# Redesigning a nanobody against a putative zinc ribbon protein

The target is a putative zinc ribbon domain-containing protein.

Target sequence: MDQTTKQMCESCGMPTDDKTSSKFDTRYCIYCQDQNTRVLKSKKEVREGSIQAAMRLMNKSRKEAEKMADEMMSKLPRWQTQKRIS

Starting nanobody sequence: QWQLVESGGGLVQAGGSLRLSCTASGFKLSTYPTGWYRQTAGNEREWVAFIISGLFIFYADSVKGRFTISRDNAKNTVYLQMNSLKPEDTAVYYCATYYPKGGTLEAYWGQGTPVTVSS

In silico complex, binder last:
């Protein structure tokens, strides 16, 4: 059985599996989509989480982490393919 | 029980290459972000490379263009291909996997594999 590497959150980029994928939309993880309300974290909220992770895990300054988070998020499907993407 | 085992370290001349491996047991590497860090005596561990998914790969500026991180999910192994090695790359190399715990990401570390680059 092929376990694909496509199991990642399309909002935040974290890997997902059967336990961490949202029940409501398997494109997203349980940390980005509330499992009671179906509400997705805003772009600002996802960005801040990504910034904090880069600072802690990659020894980045806040400015460096912001640049990295913006670059990463620009490649995620949630932020590429909505109505404002050309 | 979770285990990370690094291998592939050794002595190499400057300009040479090494490939490090980090093999996991007890969990799937593809479930968590995984990276490489390195440490010299008396210093804090320095981040080297990170793979979050097959799509998102990051490198420290000091290794960009020389090192490549990759993952083989069938072998549950993450690799660090190190080319154009410099004496400054001499360190103990650690692999780490980050998992969620209590609202933060916590690291699980391997035991390390030493790399010595001679001039």
């Amino acid at each position: 059985m092929d376990q694909t590497t496509k199991q990642m959150c399309e909002s935040c980029g974290m890997p997902t599996d059967d336990k961490t994928s949202s029940k409501f939309d398997t494109r997203y993880c349980i940390y980005c989509q509330d499992q009671n309300t179906r509400v997705l974290k805003s772009k600002k909220e996802v960005r801040e989480g990504s910034i904090q992770a880069a600072m802690r895990l990659m020894n980045k300054s806040r400015k460096e982490a912001e640049k990295m988070a913006d670059e990463m998020m620009s490649k995620l499907p949630r932020w590429q393919t909505q109505k404002r993407i050309s | 029980q979770w285990q990370l085992v690094e291998s592939g370290g050794g002595l190499v001349q400057a300009g040479g290459s090494l490939r490090l491996s980090c093999t996991a047991s007890g969990f799937k590497l593809s479930t968590y972000p995984t990276g490489w860090y390195r440490q010299t005596a008396g210093n804090e561990r320095e981040w080297v490379a990170f793979i979050i998914s097959g799509l998102f790969i990051f490198y420290a500026d000091s290794v960009k263009g020389r090192f490549t991180i990759s993952r083989d999910n069938a072998k549950n192994t993450v690799y660090l291909q190190m080319n154009s090695l410099k004496p400054e790359d001499t360190a103990v190399y650690y692999c780490a996997t980050y998992y969620p715990k209590g609202g933060t990401l916590e690291a699980y570390w391997g035991q390390g594999t030493p790399v010595t680059v001679s001039s």

All structures and binding effects here are computed predictions rather than measurements.

## Round 1: S53→R/F56→Y

Problem: How would you rate S53→R/F56→Y as a change to the binder?

Solution: Very harmful, most likely, so the starting design remains the current lead. Binder S53 and F56 originally meet target M8, and F56 also reaches M72, K75 and L76. The variant cannot be placed reliably. Added charge and polarity may suit this greasy patch poorly.

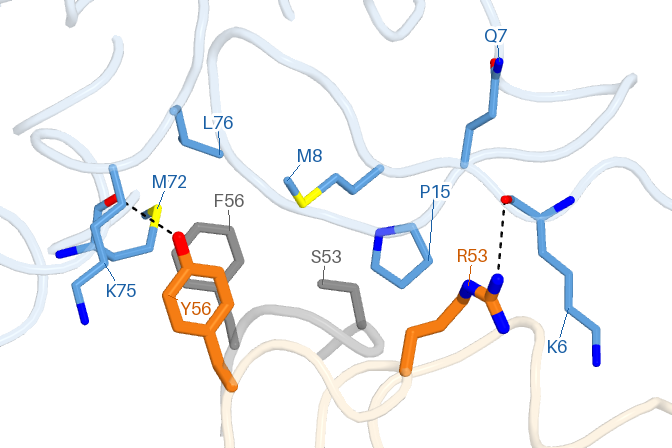
S53→R/F56→Y, with old side chains in gray, new ones in orange, and target residues including M8, M72 and L76 in blue. These views use one predicted model apiece and draw its polar contacts as dashes; the text goes by what most predictions agree on, which may be fewer bonds.

## Round 2: F56→R/Y98→F

Problem: Might you tell me whether F56→R/Y98→F weakens predicted binding?

Solution: Yes, it is predicted to be far weaker, and the lead stands. No dependable pose emerges. Arginine plausibly fits badly where binder F56 meets target M8, M72 and L76, though removing the hydroxyl from binder Y98, beside target L57, could contribute.

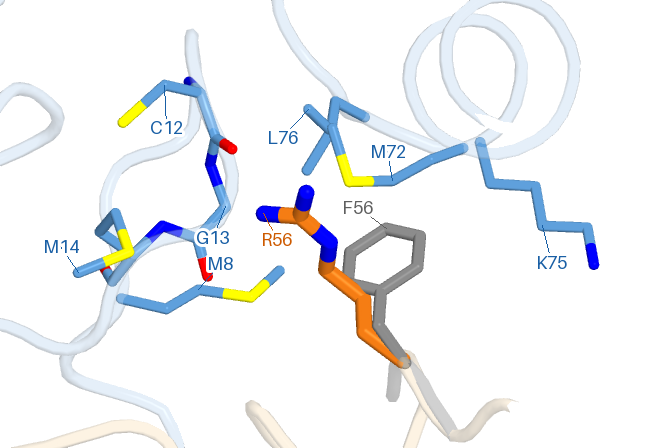
F56→R, overlaid on the earlier pose, near target M8, M72 and L76.

## Round 3: S30→K/P100→R

Problem: Does S30→K/P100→R leave binding intact?

Solution: Yes, and predicted binding improves, making this the current lead. Binder R100 rests against target Y31 as proline did, while binder K30 only grazes target D2 and P15. Lysine may gain from the nearby negative charge, but neither change is tested alone.

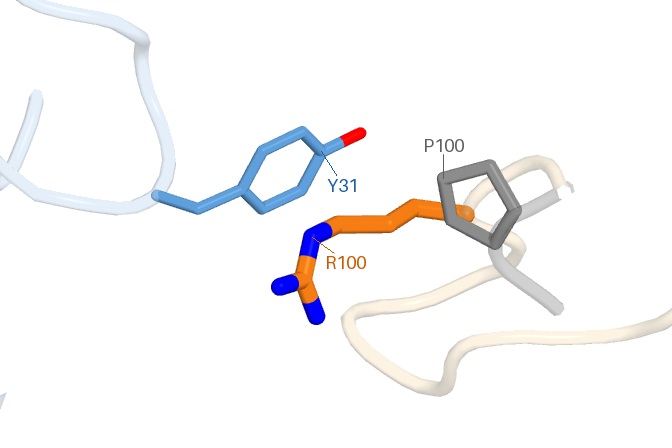
P100→R beside target Y31.

## Round 4: L55→R/F56→I

Problem: How would you rate L55→R/F56→I?

Solution: Severely harmful, the prediction says, so neither change is kept. Binder R55 loses leucine's packing against target M8, and binder I56 holds target M72 but gives up K75 and L76. Isoleucine is hydrophobic, yet probably too small to span this patch.

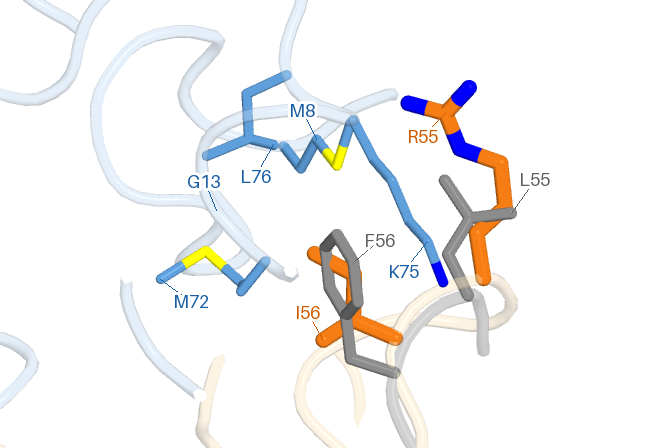
L55→R/F56→I with target M8, M72, K75 and L76.

## Round 5: T31→S

Problem: Could you tell me whether T31→S weakens modelled binding?

Solution: Not weaker; it is predicted to be stronger, in fact, and joins the lead. Binder T31 only skims target P15, T16 and D17, whereas serine settles against D17. Dropping a methyl group while keeping the hydroxyl may allow a closer approach.

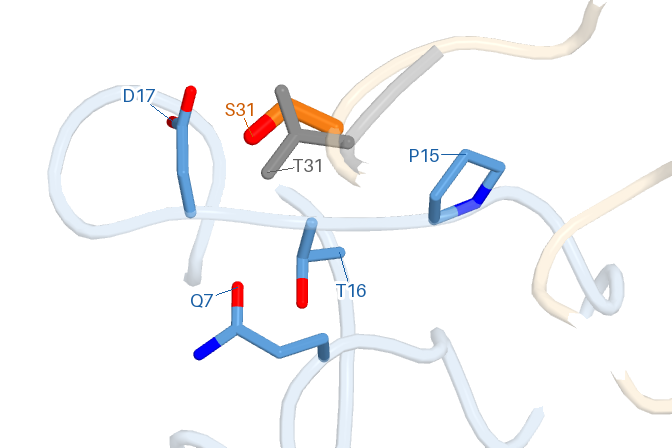
T31→S near target P15, T16 and D17.

## Round 6: S31→P/I52→R

Problem: Does binding survive S31→P/I52→R intact?

Solution: No, predicted binding is badly impaired, and the pair is dropped. In the lead, binder S31 meets target D17 and binder I52 meets target M14. The variant has no trustworthy pose. Proline constrains the backbone and arginine brings charge to a nonpolar contact; either could be responsible.

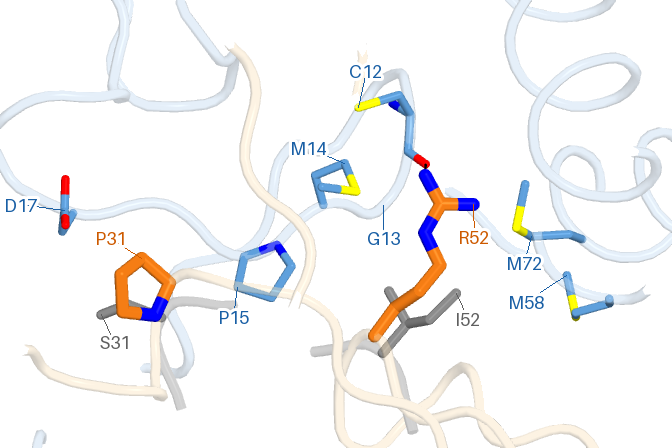
S31→P/I52→R with target M14, D17 and M58.

## Round 7: F56→V/Y98→V

Problem: What rating would you give F56→V/Y98→V?

Solution: Harmful, most likely, so the lead is unchanged. Binder V98 still meets target L57, but binder V56 retains only target M72, losing M8, K75 and L76. That shorter reach may outweigh a new salt bridge between binder K30 and target D2.

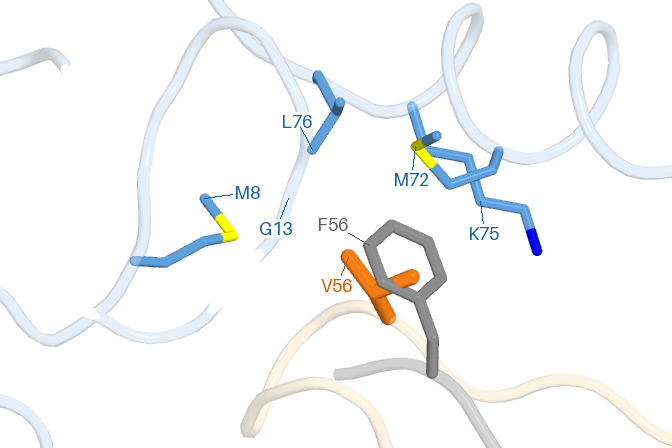
F56→V among target M8, M72, K75 and L76.

## Round 8: Y98→R/G102→R

Problem: Would you expect Y98→R/G102→R to make a weaker binder?

Solution: Yes, a far weaker one in the prediction, and it is set aside. Binder Y98 lies against target L57 in the lead, and binder G102 brushes target Y31. With no reliable new pose, it is only an inference that bulky, charged side chains fit poorly here.

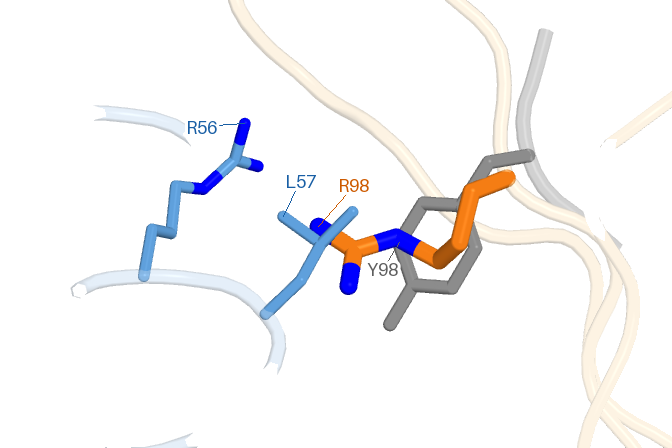
Y98→R, overlaid on the earlier pose, beside target R56 and L57.

## Round 9: P33→V/F58→Y

Problem: Does P33→V/F58→Y leave binding intact?

Solution: Yes, and it improves computed binding, so both changes carry forward. Binder V33 keeps proline's contacts with target M14 and P15, and binder Y58 keeps phenylalanine's with target M58 and M68. Nearby, binder I52 shifts from target M14 to P15. These contacts do not clearly explain the gain.

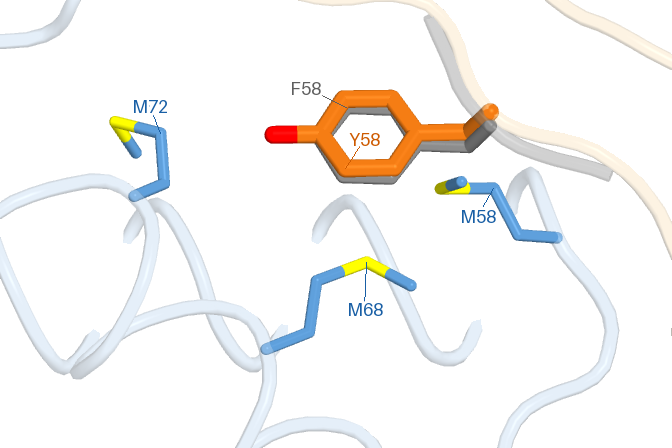
F58→Y with target M58, M68 and M72.

## Round 10: K30→S/L105→W

Problem: How would you rate K30→S/L105→W?

Solution: Neutral, most likely, and the lead stays. Binder W105 preserves leucine's contact with target M14 and the backbone hydrogen bond to target R56, adding A53 and L57. Binder position 30 remains peripheral. Losing the lysine, or binder V33's contact with target M14, may offset the broader packing.

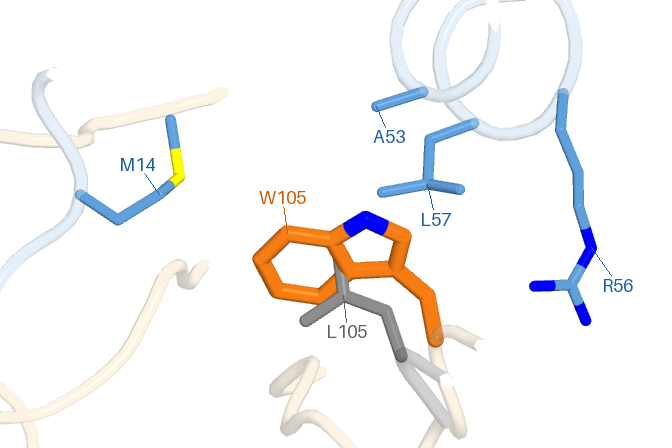
L105→W near target M14, A53, R56 and L57.

## Round 11: R100→A/T104→S

Problem: Might R100→A/T104→S weaken predicted binding?

Solution: Yes, it is predicted to be weaker and is not kept. Binder A100 still touches target Y31, and binder position 104 has no lasting contact either way. Together with round 3, this suggests that arginine's length or charge helps beside the target's aromatic ring.

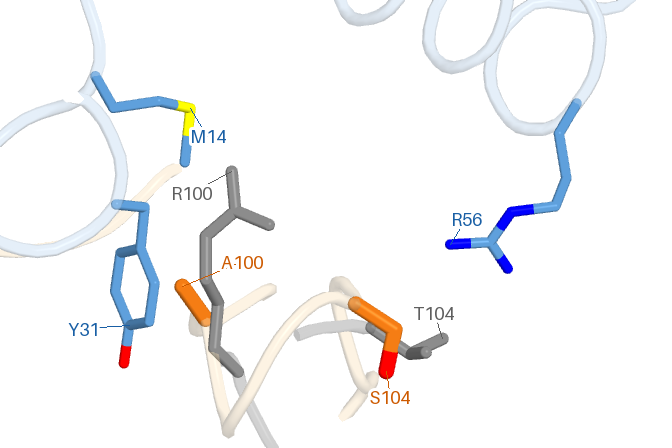
R100→A/T104→S with target M14, Y31 and R56.

## Round 12: S31→M/L55→F

Problem: Is binding intact after S31→M/L55→F?

Solution: No, modelled binding suffers greatly, and the lead holds. Binder M31 still meets target D17 but has no hydroxyl to offer it. Binder F55 loses leucine's faint contact with target M8. These modest contact differences leave the size of the drop unexplained.

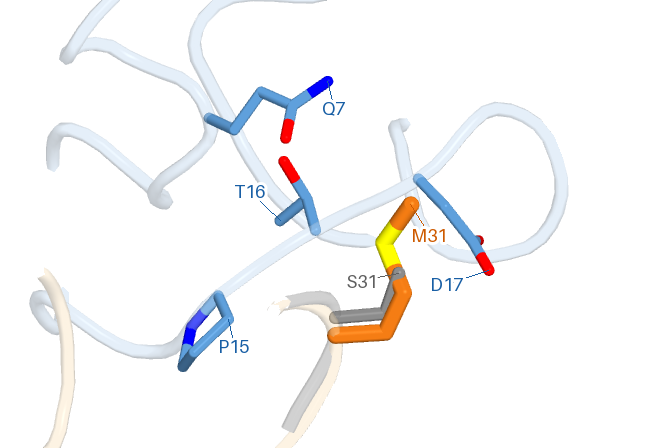
S31→M near target P15, T16 and D17.

## Round 13: V33→M/Y98→L

Problem: What is your rating of V33→M/Y98→L?

Solution: Neutral, most likely, so neither is adopted. Binder M33 keeps target M14 but loses P15, and binder L98 largely withdraws from target L57. Binder L105 now meets that leucine, perhaps compensating.

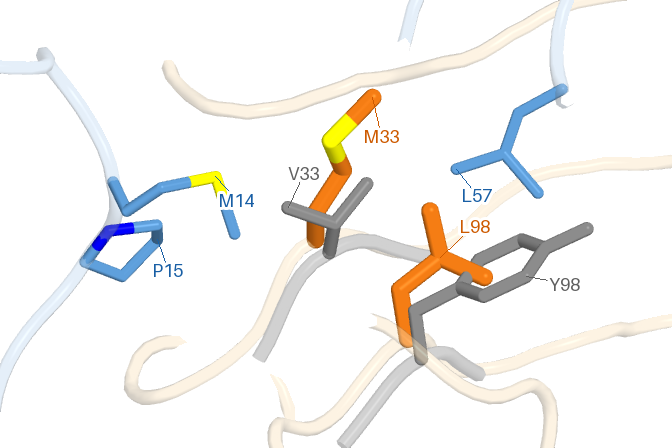
V33→M/Y98→L with target M14, P15 and L57.

## Round 14: K30→R/Y32→F

Problem: Could you say whether K30→R/Y32→F weakens computed binding?

Solution: Not weaker, just about equivalent in the prediction, and the lead remains. Both binder positions only skirt the target around P15, before and after. Keeping the positive charge and the aromatic ring probably disturbs little at this edge.

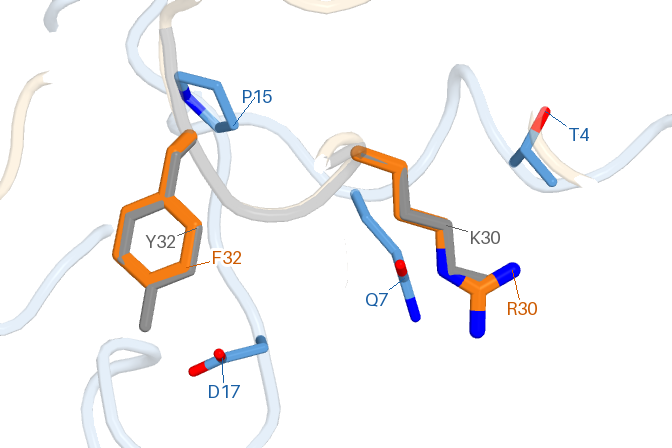
K30→R/Y32→F near target T4, Q7, P15 and D17.

## Round 15: F50→S/L105→W

Problem: Does F50→S/L105→W leave binding intact?

Solution: Yes, and predicted binding improves, so this becomes the current lead. Binder S50 surrenders phenylalanine's packing against target L57 and M58. Binder W105 covers target M14, A53 and L57, though the backbone hydrogen bond to target R56 disappears. Binder V33 now reaches target L57, and binder S31 hydrogen-bonds to target D17. Since the tryptophan-bearing pair in round 10 is neutral, shrinking position 50 may let the interface settle around the larger ring.

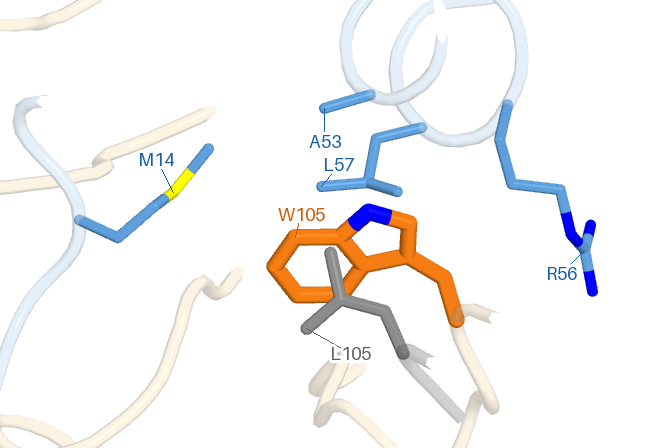
L105→W with target M14, A53, R56 and L57.

## Round 16: S31→G/F56→V

Problem: How would you rate S31→G/F56→V?

Solution: Very harmful, most likely, and both are discarded. Binder G31 loses the hydrogen bond to target D17, while binder V56 lets go of target M8, M72, K75 and L76. Loosening two separate anchors may explain the steep decline.

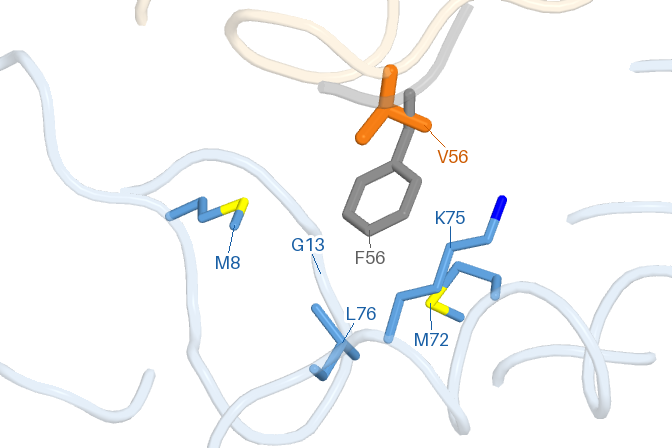
F56→V near target M8, M72, K75 and L76.

## Round 17: V33→W

Problem: Would you expect V33→W to make a weaker binder?

Solution: Yes, a weaker one as modelled, so valine stays. Binder W33 keeps target L57 and trades P15 for M14, A53 and M58. However, binder S31 loses its hydrogen bond to target D17, and binder W47 leaves target N59. The large ring seems to gain contacts at its neighbors' expense.

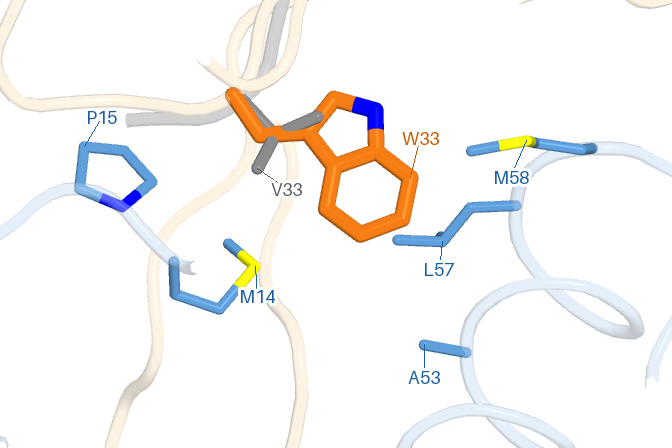
V33→W among target M14, P15, A53, L57 and M58.

## Round 18: G54→L

Problem: Does G54→L leave binding intact?

Solution: Yes, predicted binding is essentially untouched, and the lead keeps glycine. Neither residue engages the target consistently, so the added side chain probably has little to grip.

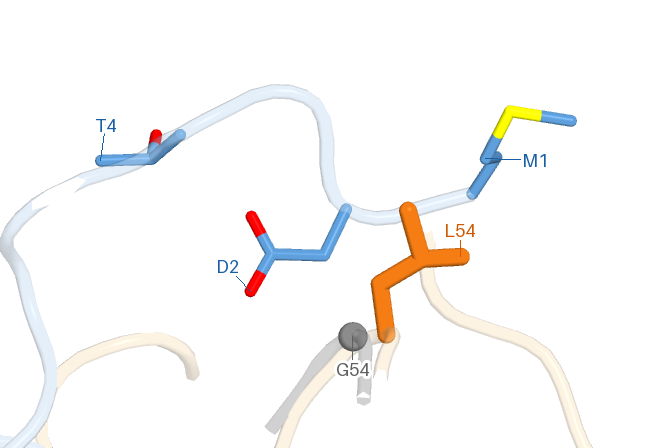
G54→L with target M1, D2 and T4.

## Round 19: I52→L/L55→I

Problem: How would you rate I52→L/L55→I?

Solution: Neutral, most likely, leaving the lead in place. Binder L52 keeps target M14 but loses M58, and binder I55 still meets target M8. Swapping these hydrophobic isomers apparently preserves enough packing.

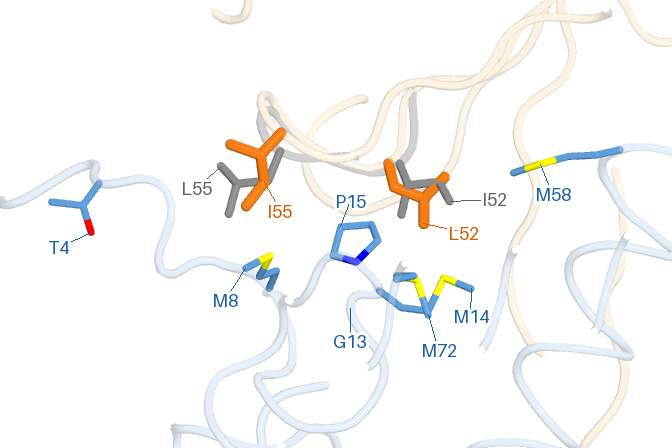
I52→L/L55→I near target M8, M14 and M58.

## The resulting design

The best design carries S30→K/T31→S/P33→V/F50→S/F58→Y/P100→R/L105→W and is predicted to bind far better than the start, with a confidently modelled interface.

Final sequence: QWQLVESGGGLVQAGGSLRLSCTASGFKLKSYVTGWYRQTAGNEREWVASIISGLFIYYADSVKGRFTISRDNAKNTVYLQMNSLKPEDTAVYYCATYYRKGGTWEAYWGQGTPVTVSS

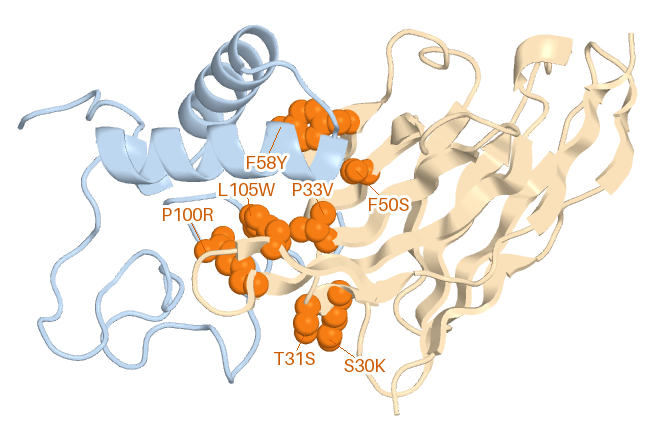
The final complex, with the target pale blue, the binder pale orange and changed side chains as orange spheres.

## What this target wants from a binder

The predictions favor a hydrophobic face matched to the target's methionine-rich surface. Binder F56 spans target M8, M72, K75 and L76, and every replacement fares worse, although always alongside another change. Aliphatic side chains at binder positions 52 and 55 cover target M14 and M8, while the binder's aromatic W47 and Y58 meet target M58. Binder V33, Y98 and W105 surround target L57, whose backbone hydrogen-bonds to binder Y37. Tryptophan at 105 is favored when paired with serine at 50.

Around that core, the predictions prefer a small hydroxyl-bearing residue at binder position 31, facing target D17, and appear to favor arginine at 100, beside target Y31. They discourage tryptophan at binder position 33 and, judging from paired changes, arginine at 52, 53, 55, 56 or 98, where it would face greasy target side chains.